# Editing a minibinder against a bacterial PH domain-containing protein

The starting design is a helical minibinder of 93 residues. Its target is a bacterial PH domain-containing protein from Tissierellia, possibly represented here by just one domain. All structures and binding outcomes below are computed, and none is measured.

Target sequence: MEKIDISQRVKDESLYKNASLVLGLILIFLGIKDLDYLKLGLGILFIFYFTYKKKVYLTDEGVLFTYRGLLYNREELIDKKNIQEVLVVKQGLRSTLYFVMEPTAKKVVVETEKLDEIIEFLKKRLRLYIAVESKI

Starting design: DHHPSEEEIDKIIKKATEKYRKIFERQFRSQNPDESDEEIEDAVTLAKILYRVLLRRRIRKGLSSEEAAERILKMVIQILEDDRIDQIIDQLL

Co-folded model of the target and the binder:
Amino acid sequence: MEKIDISQRVKDESLYKNASLVLGLILIFLGIKDLDYLKLGLGILFIFYFTYKKKVYLTDEGVLFTYRGLLYNREELIDKKNIQEVLVVKQGLRSTLYFVMEPTAKKVVVETEKLDEIIEFLKKRLRLYIAVESKI
Amino acid sequence: DHHPSEEEIDKIIKKATEKYRKIFERQFRSQNPDESDEEIEDAVTLAKILYRVLLRRRIRKGLSSEEAAERILKMVIQILEDDRIDQIIDQLL
């Protein structure tokens, strides 16, 4: 099915990501060599933190959340029938969408520059009610 | 039921929002004792925005203002609690 990636763009500096991965590996090695559980634990956390990735898509059936990690891959679909409305709170370069499903809501942060396309999809393809507010 | 005018709806929302403003502030202070006054004020502002928008739509659809105000209060508190938990998890991950 057709889907649109609405996940906020991660401004990656590849150097910092690679340095953190290398630091994680070094800490694991030193933790094992020195029997230092603190270094070992921190190194493992750096590795898992670096591999974790969350993506959000709009589809014709609703909102699809994907969660990927080193040994983990899960998808969660929120059916459009369960969404009562979408609240959009604009705040500069980033905007927040609240997909209201009483008694709670699912929050998604998106790039404000993509907001017109996102609202068009929500209104015309998913036929959802949209309310837009600005937080400054 | 009856269908209140937009002016009646605005008055109802203003009254309810001010009644519950102290509850939003107290809730955030108890949950975030280490956060600055600025961060708490930002959270209270967001809570008020969500409350007004959600409440307005429910009243326009014909729910009684008393029932709608209490339901939406609980919903906004739940949304912001879930958001706080997600922020903590993101910091750890």

The binder lays its second and third helices across the target's strands and neighbouring loops. From helix 2, Leu46, Leu50, Val53 and Leu54 cover a patch formed by target Leu87, Val89, Tyr98 and Val100, while Arg57 and Arg58 make salt bridges with target Glu85. From helix 3, Met75 and Ile79 add nonpolar contacts, and Asp83 pairs with target Lys107.

Each mutant is made from the running best, initially this design, and compared with it. Edited residues always belong to the binder.

## p.Leu46Phe/p.Arg71Thr/p.Ile79Val

Q: Leu46 rests on target Val89, Arg71 grazes target Glu102, and Ile79 meets target Tyr98 and Ala105. Is this mutant predicted to strengthen or weaken binding?

A: Predicted to weaken it greatly, with no dependable placement on the target. A bulky ring at 46 or a shorter side chain at 79 could spoil the fit, but no edit can be singled out.

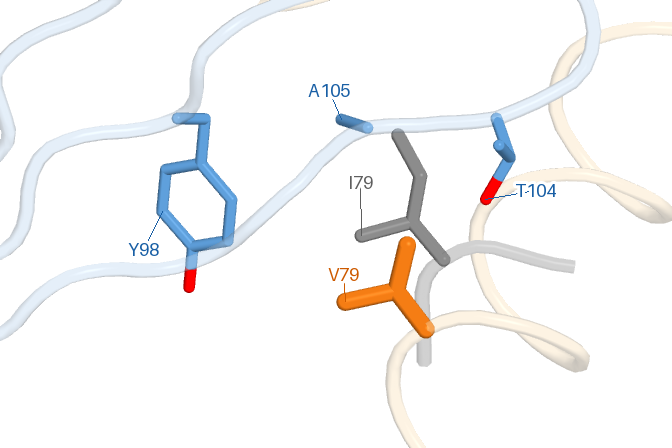
The p.Ile79Val edit, laid onto the earlier pose near target Tyr98, Thr104 and Ala105, with the old side chain gray, the new one orange and target residues blue. Each close-up shows one of several predicted models, with close polar atoms joined by dashes; the discussion ignores those that don't recur across predictions.

## p.Leu50Lys/p.Val53Ile/p.Arg58Tyr

Q: Leu50 touches target Tyr98, Val53 touches target Leu87 and Glu133, and Arg58 bridges target Glu85 and Glu102. Would this mutant be preferred over the running best?

A: No, the running best is predicted to bind far better, and the mutant's position is uncertain. Putting a charge into a nonpolar patch and removing one from an acidic patch are both plausible costs.

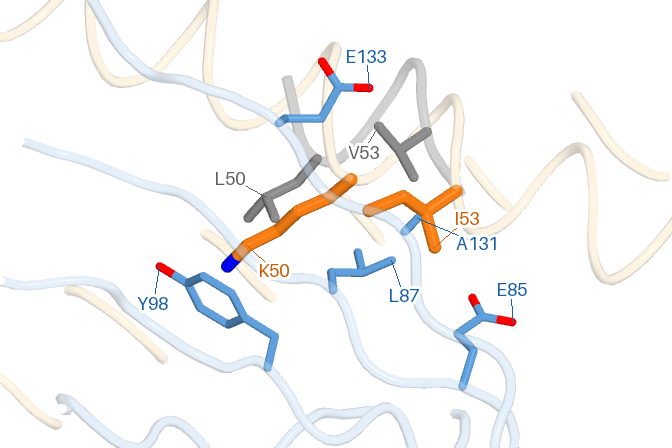
The p.Val53Ile and p.Leu50Lys edits, laid onto the earlier pose near target Leu87, Tyr98 and Glu133.

## p.Leu46Asp

Q: Leu46, in helix 2, lies against target Val89. Is predicted binding lower or higher after p.Leu46Asp?

A: Higher, and this mutant becomes the running best. Asp46 forms a salt bridge with target Lys135, as does binder Asp42. Binder Ile49 picks up the Val89 contact, and binder Asp86 pairs with target Lys106. An acid probably suits this spot because it complements the lysine while a neighbour covers the valine.

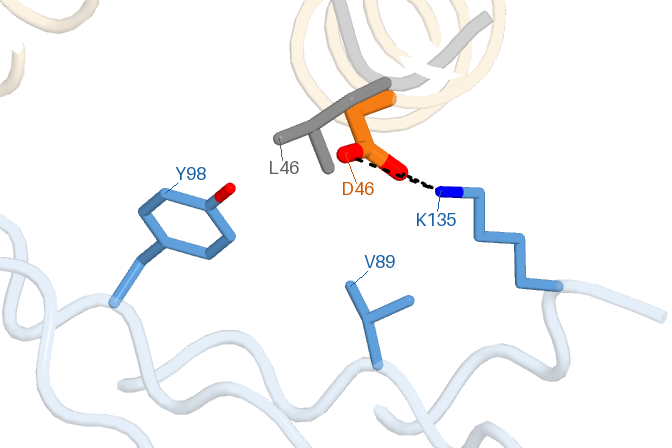
The p.Leu46Asp edit with target Val89, Tyr98 and Lys135.

## p.Val53Leu/p.Ile79Gly/p.Leu93Phe

Q: Val53 meets target Leu87 and Glu133, Ile79 meets target Tyr98, Thr104 and Ala105, and the terminal Leu93 brushes target Tyr52. Judge this mutant: does predicted binding drop?

A: Yes, steeply, and no reliable complex emerges. Glycine at 79 is a natural suspect, since it removes a contacting side chain and tends to loosen helices, though the other edits may contribute.

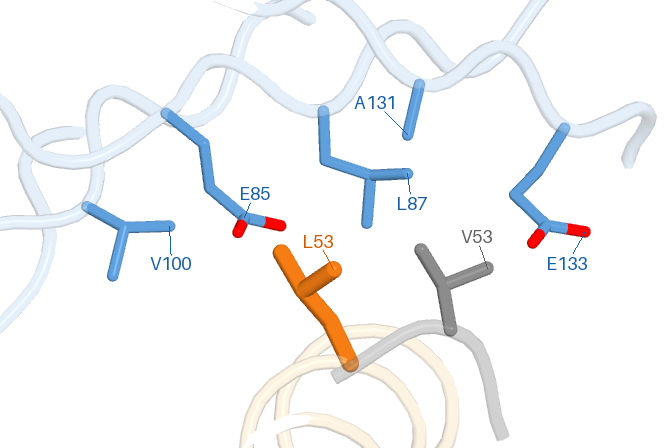
The p.Val53Leu edit with target Glu85, Leu87, Val100, Ala131 and Glu133.

## p.Ile77Ala

Q: Ile77, in helix 3, has no lasting contact with the target. What would you expect from p.Ile77Ala?

A: Expect roughly unchanged binding. Alanine also stays clear of the target and is comfortable in a helix, which probably explains the tolerance. The edit is not kept.

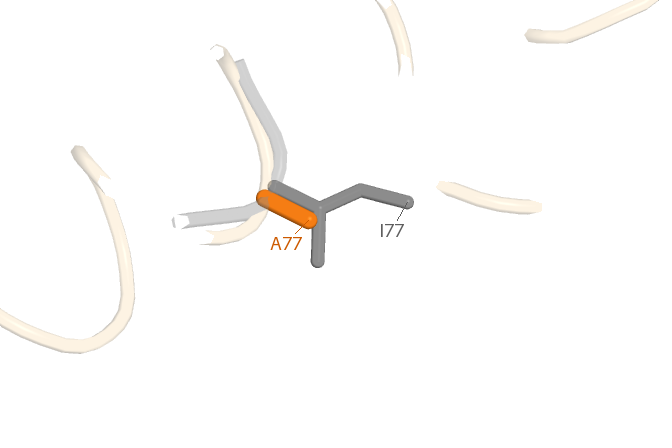
The p.Ile77Ala edit, with no target residue close enough to draw.

## p.Val53Ser

Q: Val53 sits against target Leu87 and Glu133. Does p.Val53Ser make this a better binder?

A: No, it is predicted to be no different, so valine stays. Serine reaches the same target residues. This position, between a nonpolar and an acidic side chain, apparently accepts a small residue of either polarity.

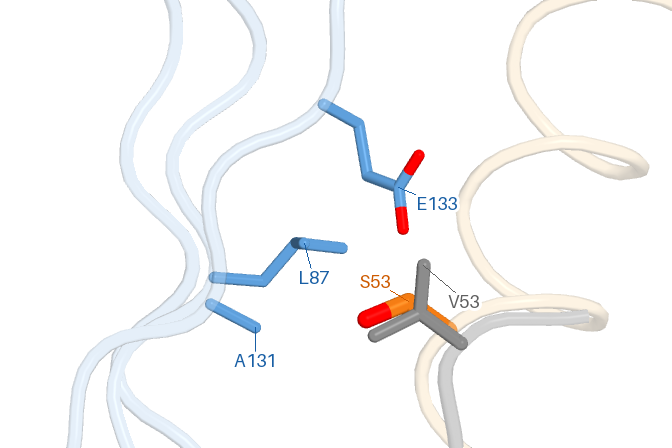
The p.Val53Ser edit with target Leu87, Ala131 and Glu133.

## p.Arg57Lys

Q: Arg57, in helix 2, forms a salt bridge with target Glu85 and leans on target Tyr129. Is p.Arg57Lys predicted to strengthen or weaken binding?

A: Predicted to weaken it greatly. Lysine keeps the salt bridge but loses Tyr129. Charge alone therefore seems insufficient: arginine's broad, flat guanidinium group can probably engage the acid and the aromatic ring together in a way lysine cannot.

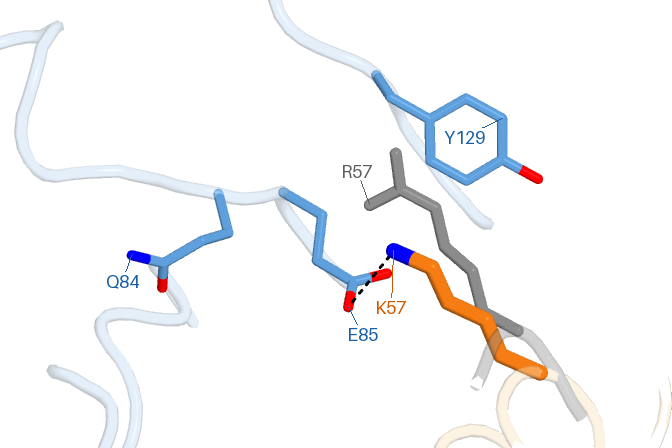
The p.Arg57Lys edit with target Gln84, Glu85 and Tyr129.

## p.Gln87Arg

Q: Binder Gln87, in helix 3, only skims target Lys107. Would p.Gln87Arg be preferred over the running best?

A: No; neither is predicted to bind better. Arginine makes no persistent target contact, so its charge presumably stays far enough from the lysine to cost little.

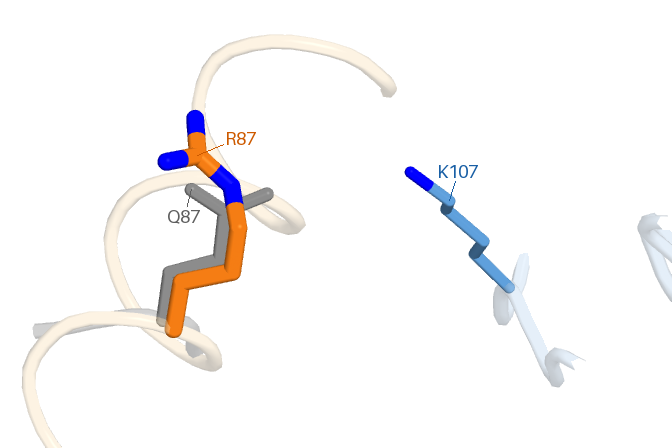
The p.Gln87Arg edit with target Lys107.

## p.Asp42Asn/p.Arg58Tyr/p.Ile79Gln

Q: Asp42 holds target Lys135 by a salt bridge and a backbone hydrogen bond. Arg58 pairs with target Glu85 and Glu102, and Ile79 meets target Tyr98, Thr104 and Ala105. Is predicted binding lower or higher after these edits?

A: Much lower, with no trustworthy pose. The mutant gives up charges on both sides of the patch and makes a nonpolar contact residue polar. Any of these could be responsible.

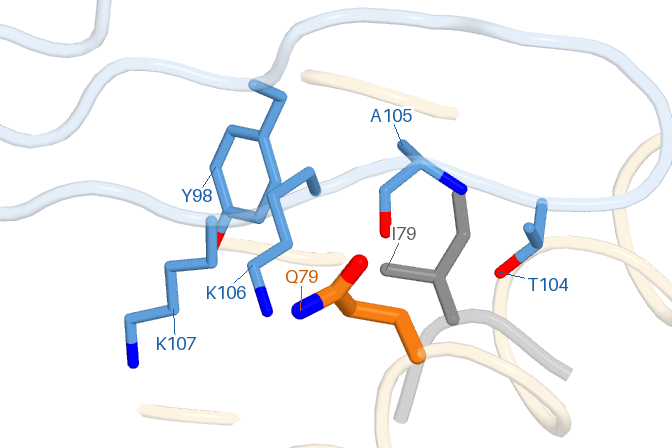
The p.Ile79Gln edit, laid onto the earlier pose near target Tyr98, Thr104 and Ala105.

## p.Thr45Glu

Q: Thr45, in helix 2, rests against target Lys135. Judge p.Thr45Glu: does predicted binding drop?

A: No, it holds steady, and the edit is not kept. Glutamate only brushes the lysine, and binder Arg52 loses a salt bridge with target Glu133. With binder Asp42 and Asp46 already serving Lys135, another acid may have little to add.

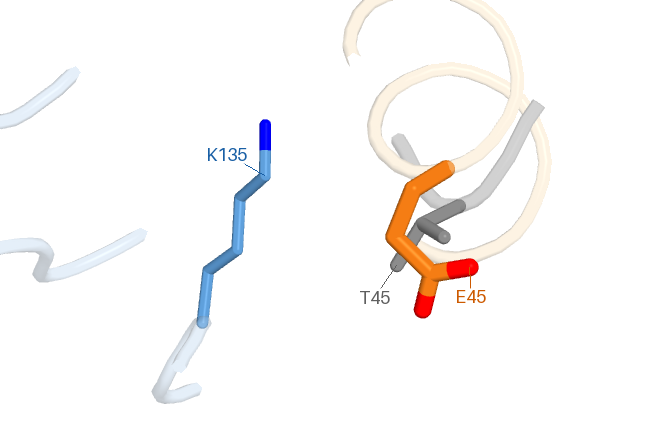
The p.Thr45Glu edit with target Lys135.

## p.Asp46Gly/p.Leu50Phe/p.Asp83Trp

Q: Asp46 and Asp83 pair with target Lys135 and Lys107 respectively, and Leu50 touches target Tyr98. What would you expect from these edits?

A: Expect much weaker binding. Phe50 spreads across target Leu87, Tyr98, Val100 and Ala105, but Gly46 and Trp83 hardly reach their lysines. Binder Asp82 also loses its hydrogen bond to target Thr104, and binder Asp86 its bridge to target Lys106. The lost polar contacts may outweigh the wider packing, or the ring may itself crowd the interface.

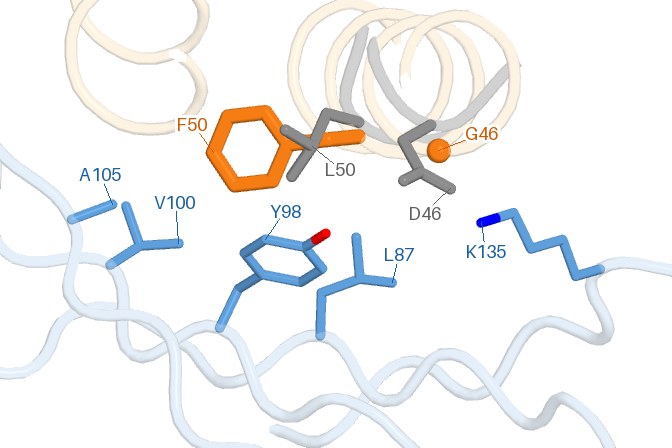
The p.Leu50Phe and p.Asp46Gly edits with target Leu87, Tyr98, Val100, Ala105 and Lys135.

## p.Arg71Leu/p.Met75Phe/p.Asp83Glu

Q: In helix 3, Arg71 now pairs with target Glu102, Met75 lies over target Val100, Glu102 and Pro103, and Asp83 pairs with target Lys107. Do these edits make a better binder?

A: No, a far worse one is predicted, and it cannot be placed with confidence. Leucine cannot make the salt bridge, and rigid phenylalanine may fit less well than flexible methionine, but their effects are not separated from that of Glu83.

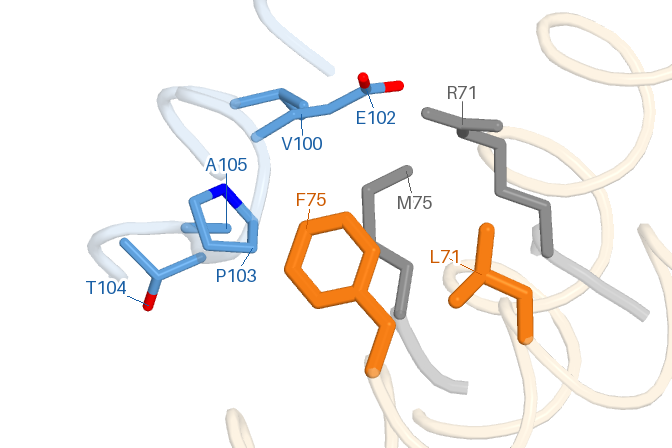
The p.Met75Phe and p.Arg71Leu edits with target Val100, Glu102 and Pro103.

## p.Val53Phe/p.Asp83Ser/p.Leu93Ala

Q: Val53 touches target Leu87 and Glu133, Asp83 bridges to target Lys107, and Leu93 grazes target Tyr52. Is this mutant predicted to strengthen or weaken binding?

A: Predicted to weaken it. Phe53 reaches target Glu85, Leu87, Val100 and Ala131, Ser83 touches Lys107 without a salt bridge, and Ala93 settles against Tyr52. Binder Arg57 gains target Glu102 but leaves Tyr129, while binder Arg52 and Arg58 lose their bridges to target Glu133 and Glu85. The ring may be displacing these arginines, though it is not tested alone.

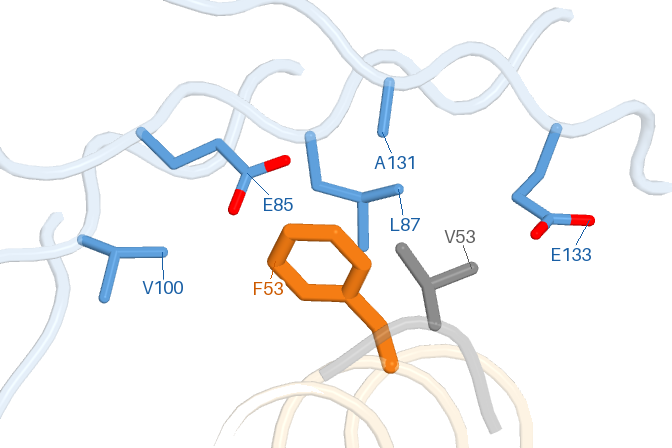
The p.Val53Phe edit with target Glu85, Leu87, Val100, Ala131 and Glu133.

## p.Phe28Leu/p.Ser30Lys/p.Leu50Ile

Q: Phe28 and Ser30, in helix 1, have no regular target contact, and Leu50 touches target Tyr98. Would this mutant be preferred over the running best?

A: Yes, it is predicted to bind better and becomes the running best. Ile50 contacts target Leu87 as well as Tyr98, and binder Leu54 gains target Glu85. Isoleucine's branching may fill the patch more snugly without a ring's bulk. Leu28 and Lys30 remain away from the target but could act through the fold, so the credit belongs to the set.

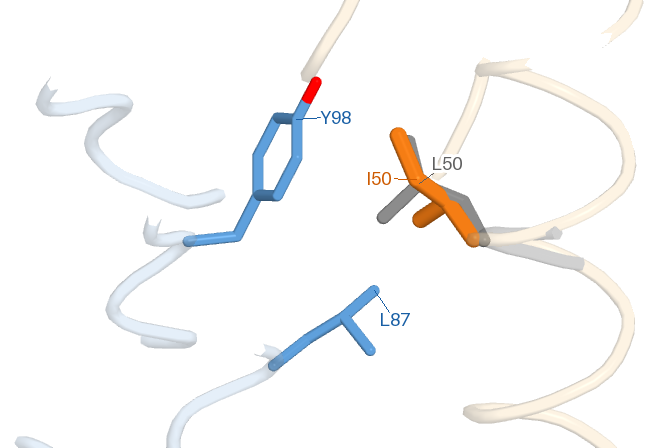
The p.Leu50Ile edit with target Leu87 and Tyr98.

## p.Val53Ser/p.Asp83Ile/p.Asp86Glu

Q: Val53 meets target Leu87 and Glu133, while Asp83 and Asp86 pair with target Lys107 and Lys106 respectively. Is predicted binding lower or higher after these edits?

A: Neither; it is essentially the same, and the edits are dropped. Ser53 keeps only Leu87. Ile83 trades the salt bridge for packing against target Tyr98 and Lys107, while binder Ile79 loses Tyr98. The longer Glu86 reaches both target Lys54 and Lys106. Gains and losses may simply cancel.

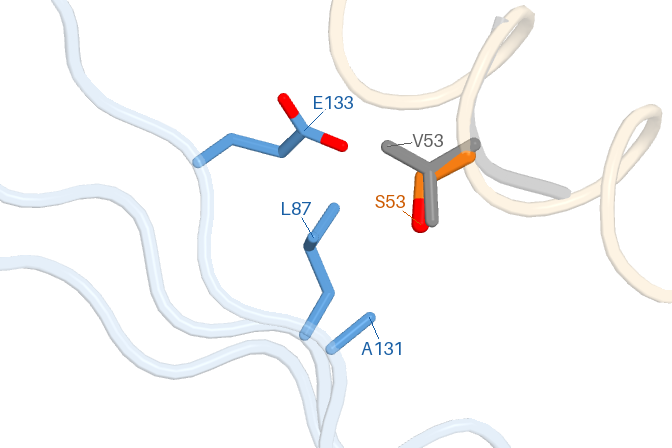
The p.Val53Ser edit with target Leu87, Ala131 and Glu133.

## p.Val53Ser/p.Gln78Asn/p.Asp90Glu

Q: Val53 contacts target Leu87 and Glu133, Gln78 rests on target Thr104, and Asp90 skims target Tyr52 and Lys54. Judge this mutant: does predicted binding drop?

A: No, it holds steady, and the running best stays. Ser53 and Asn78 retain the old contacts, Asn78 adds a hydrogen bond to the backbone of target Pro103, and Glu90 bridges to Lys54. The contacts do not explain the lack of gain, though exposed polar pairs often do little better than water.

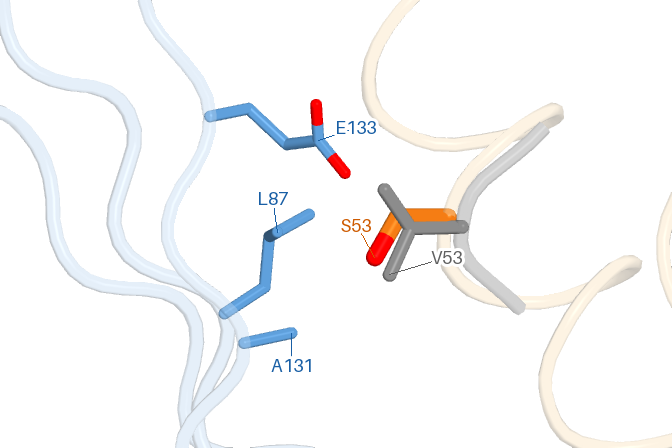
The p.Val53Ser edit with target Leu87, Ala131 and Glu133.

## p.Thr45Ala/p.Arg58Ala/p.Asp83Asn

Q: Thr45 touches target Lys135, Arg58 bridges target Glu85 and Glu102, and Asp83 pairs with target Lys107. What would you expect from these edits?

A: Expect weaker binding. Ala45 scarcely reaches Lys135, Ala58 has no stable partner, and Asn83 swaps its salt bridge for hydrogen bonds to the backbone of target Ala105 and Lys107. Binder Arg71 also loses target Glu102, and binder Arg57 its hydrogen bond to the backbone of target Gln84. A thinner network around the target's glutamates is a plausible cause.

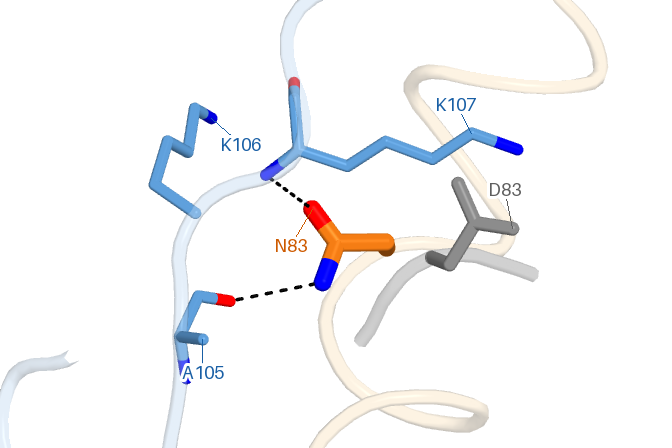
The p.Asp83Asn edit with target Ala105, Lys106 and Lys107.

## The overall best design

The best design carries p.Phe28Leu/p.Ser30Lys/p.Leu46Asp/p.Leu50Ile. It is predicted to bind far better than the start, with a confidently modelled interface.

Final design: DHHPSEEEIDKIIKKATEKYRKIFERQLRKQNPDESDEEIEDAVTDAKIIYRVLLRRRIRKGLSSEEAAERILKMVIQILEDDRIDQIIDQLL

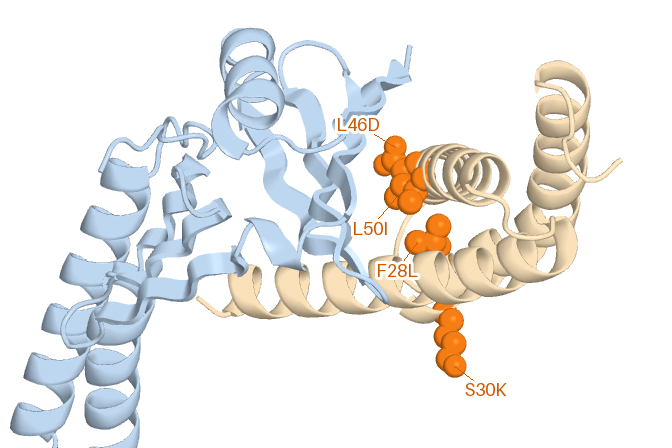
The final complex, with the target pale blue, the binder pale orange and side chains that differ from the start as orange spheres.

## What this target wants from a binder

The predictions favor a nonpolar centre flanked by matched charges. The clearest lessons come from single edits: aspartate at binder position 46, joining Asp42 at target Lys135, and arginine rather than lysine at 57, against target Glu85 and Tyr129.

In the centre, they favor aliphatic residues at binder positions 49, 50, 54 and 79, covering target Leu87, Val89, Tyr98, Val100 and Ala105, with Met75 beside target Pro103. Position 53 does best kept small, as valine or serine. At the margins, binder Arg58 and Arg71 meet target Glu85 and Glu102, and binder Asp83 and Asp86 meet target Lys107 and Lys106, although the charge at 83 can be traded away in a suitable combination.

The predictions discourage aromatic rings at binder positions 46, 50, 53 and 75, replacing Ile79, and removing Arg58 or Arg71, with the caution that all this evidence comes from combined edits. Extra polar contacts at the rim bring no predicted gain by their mere presence.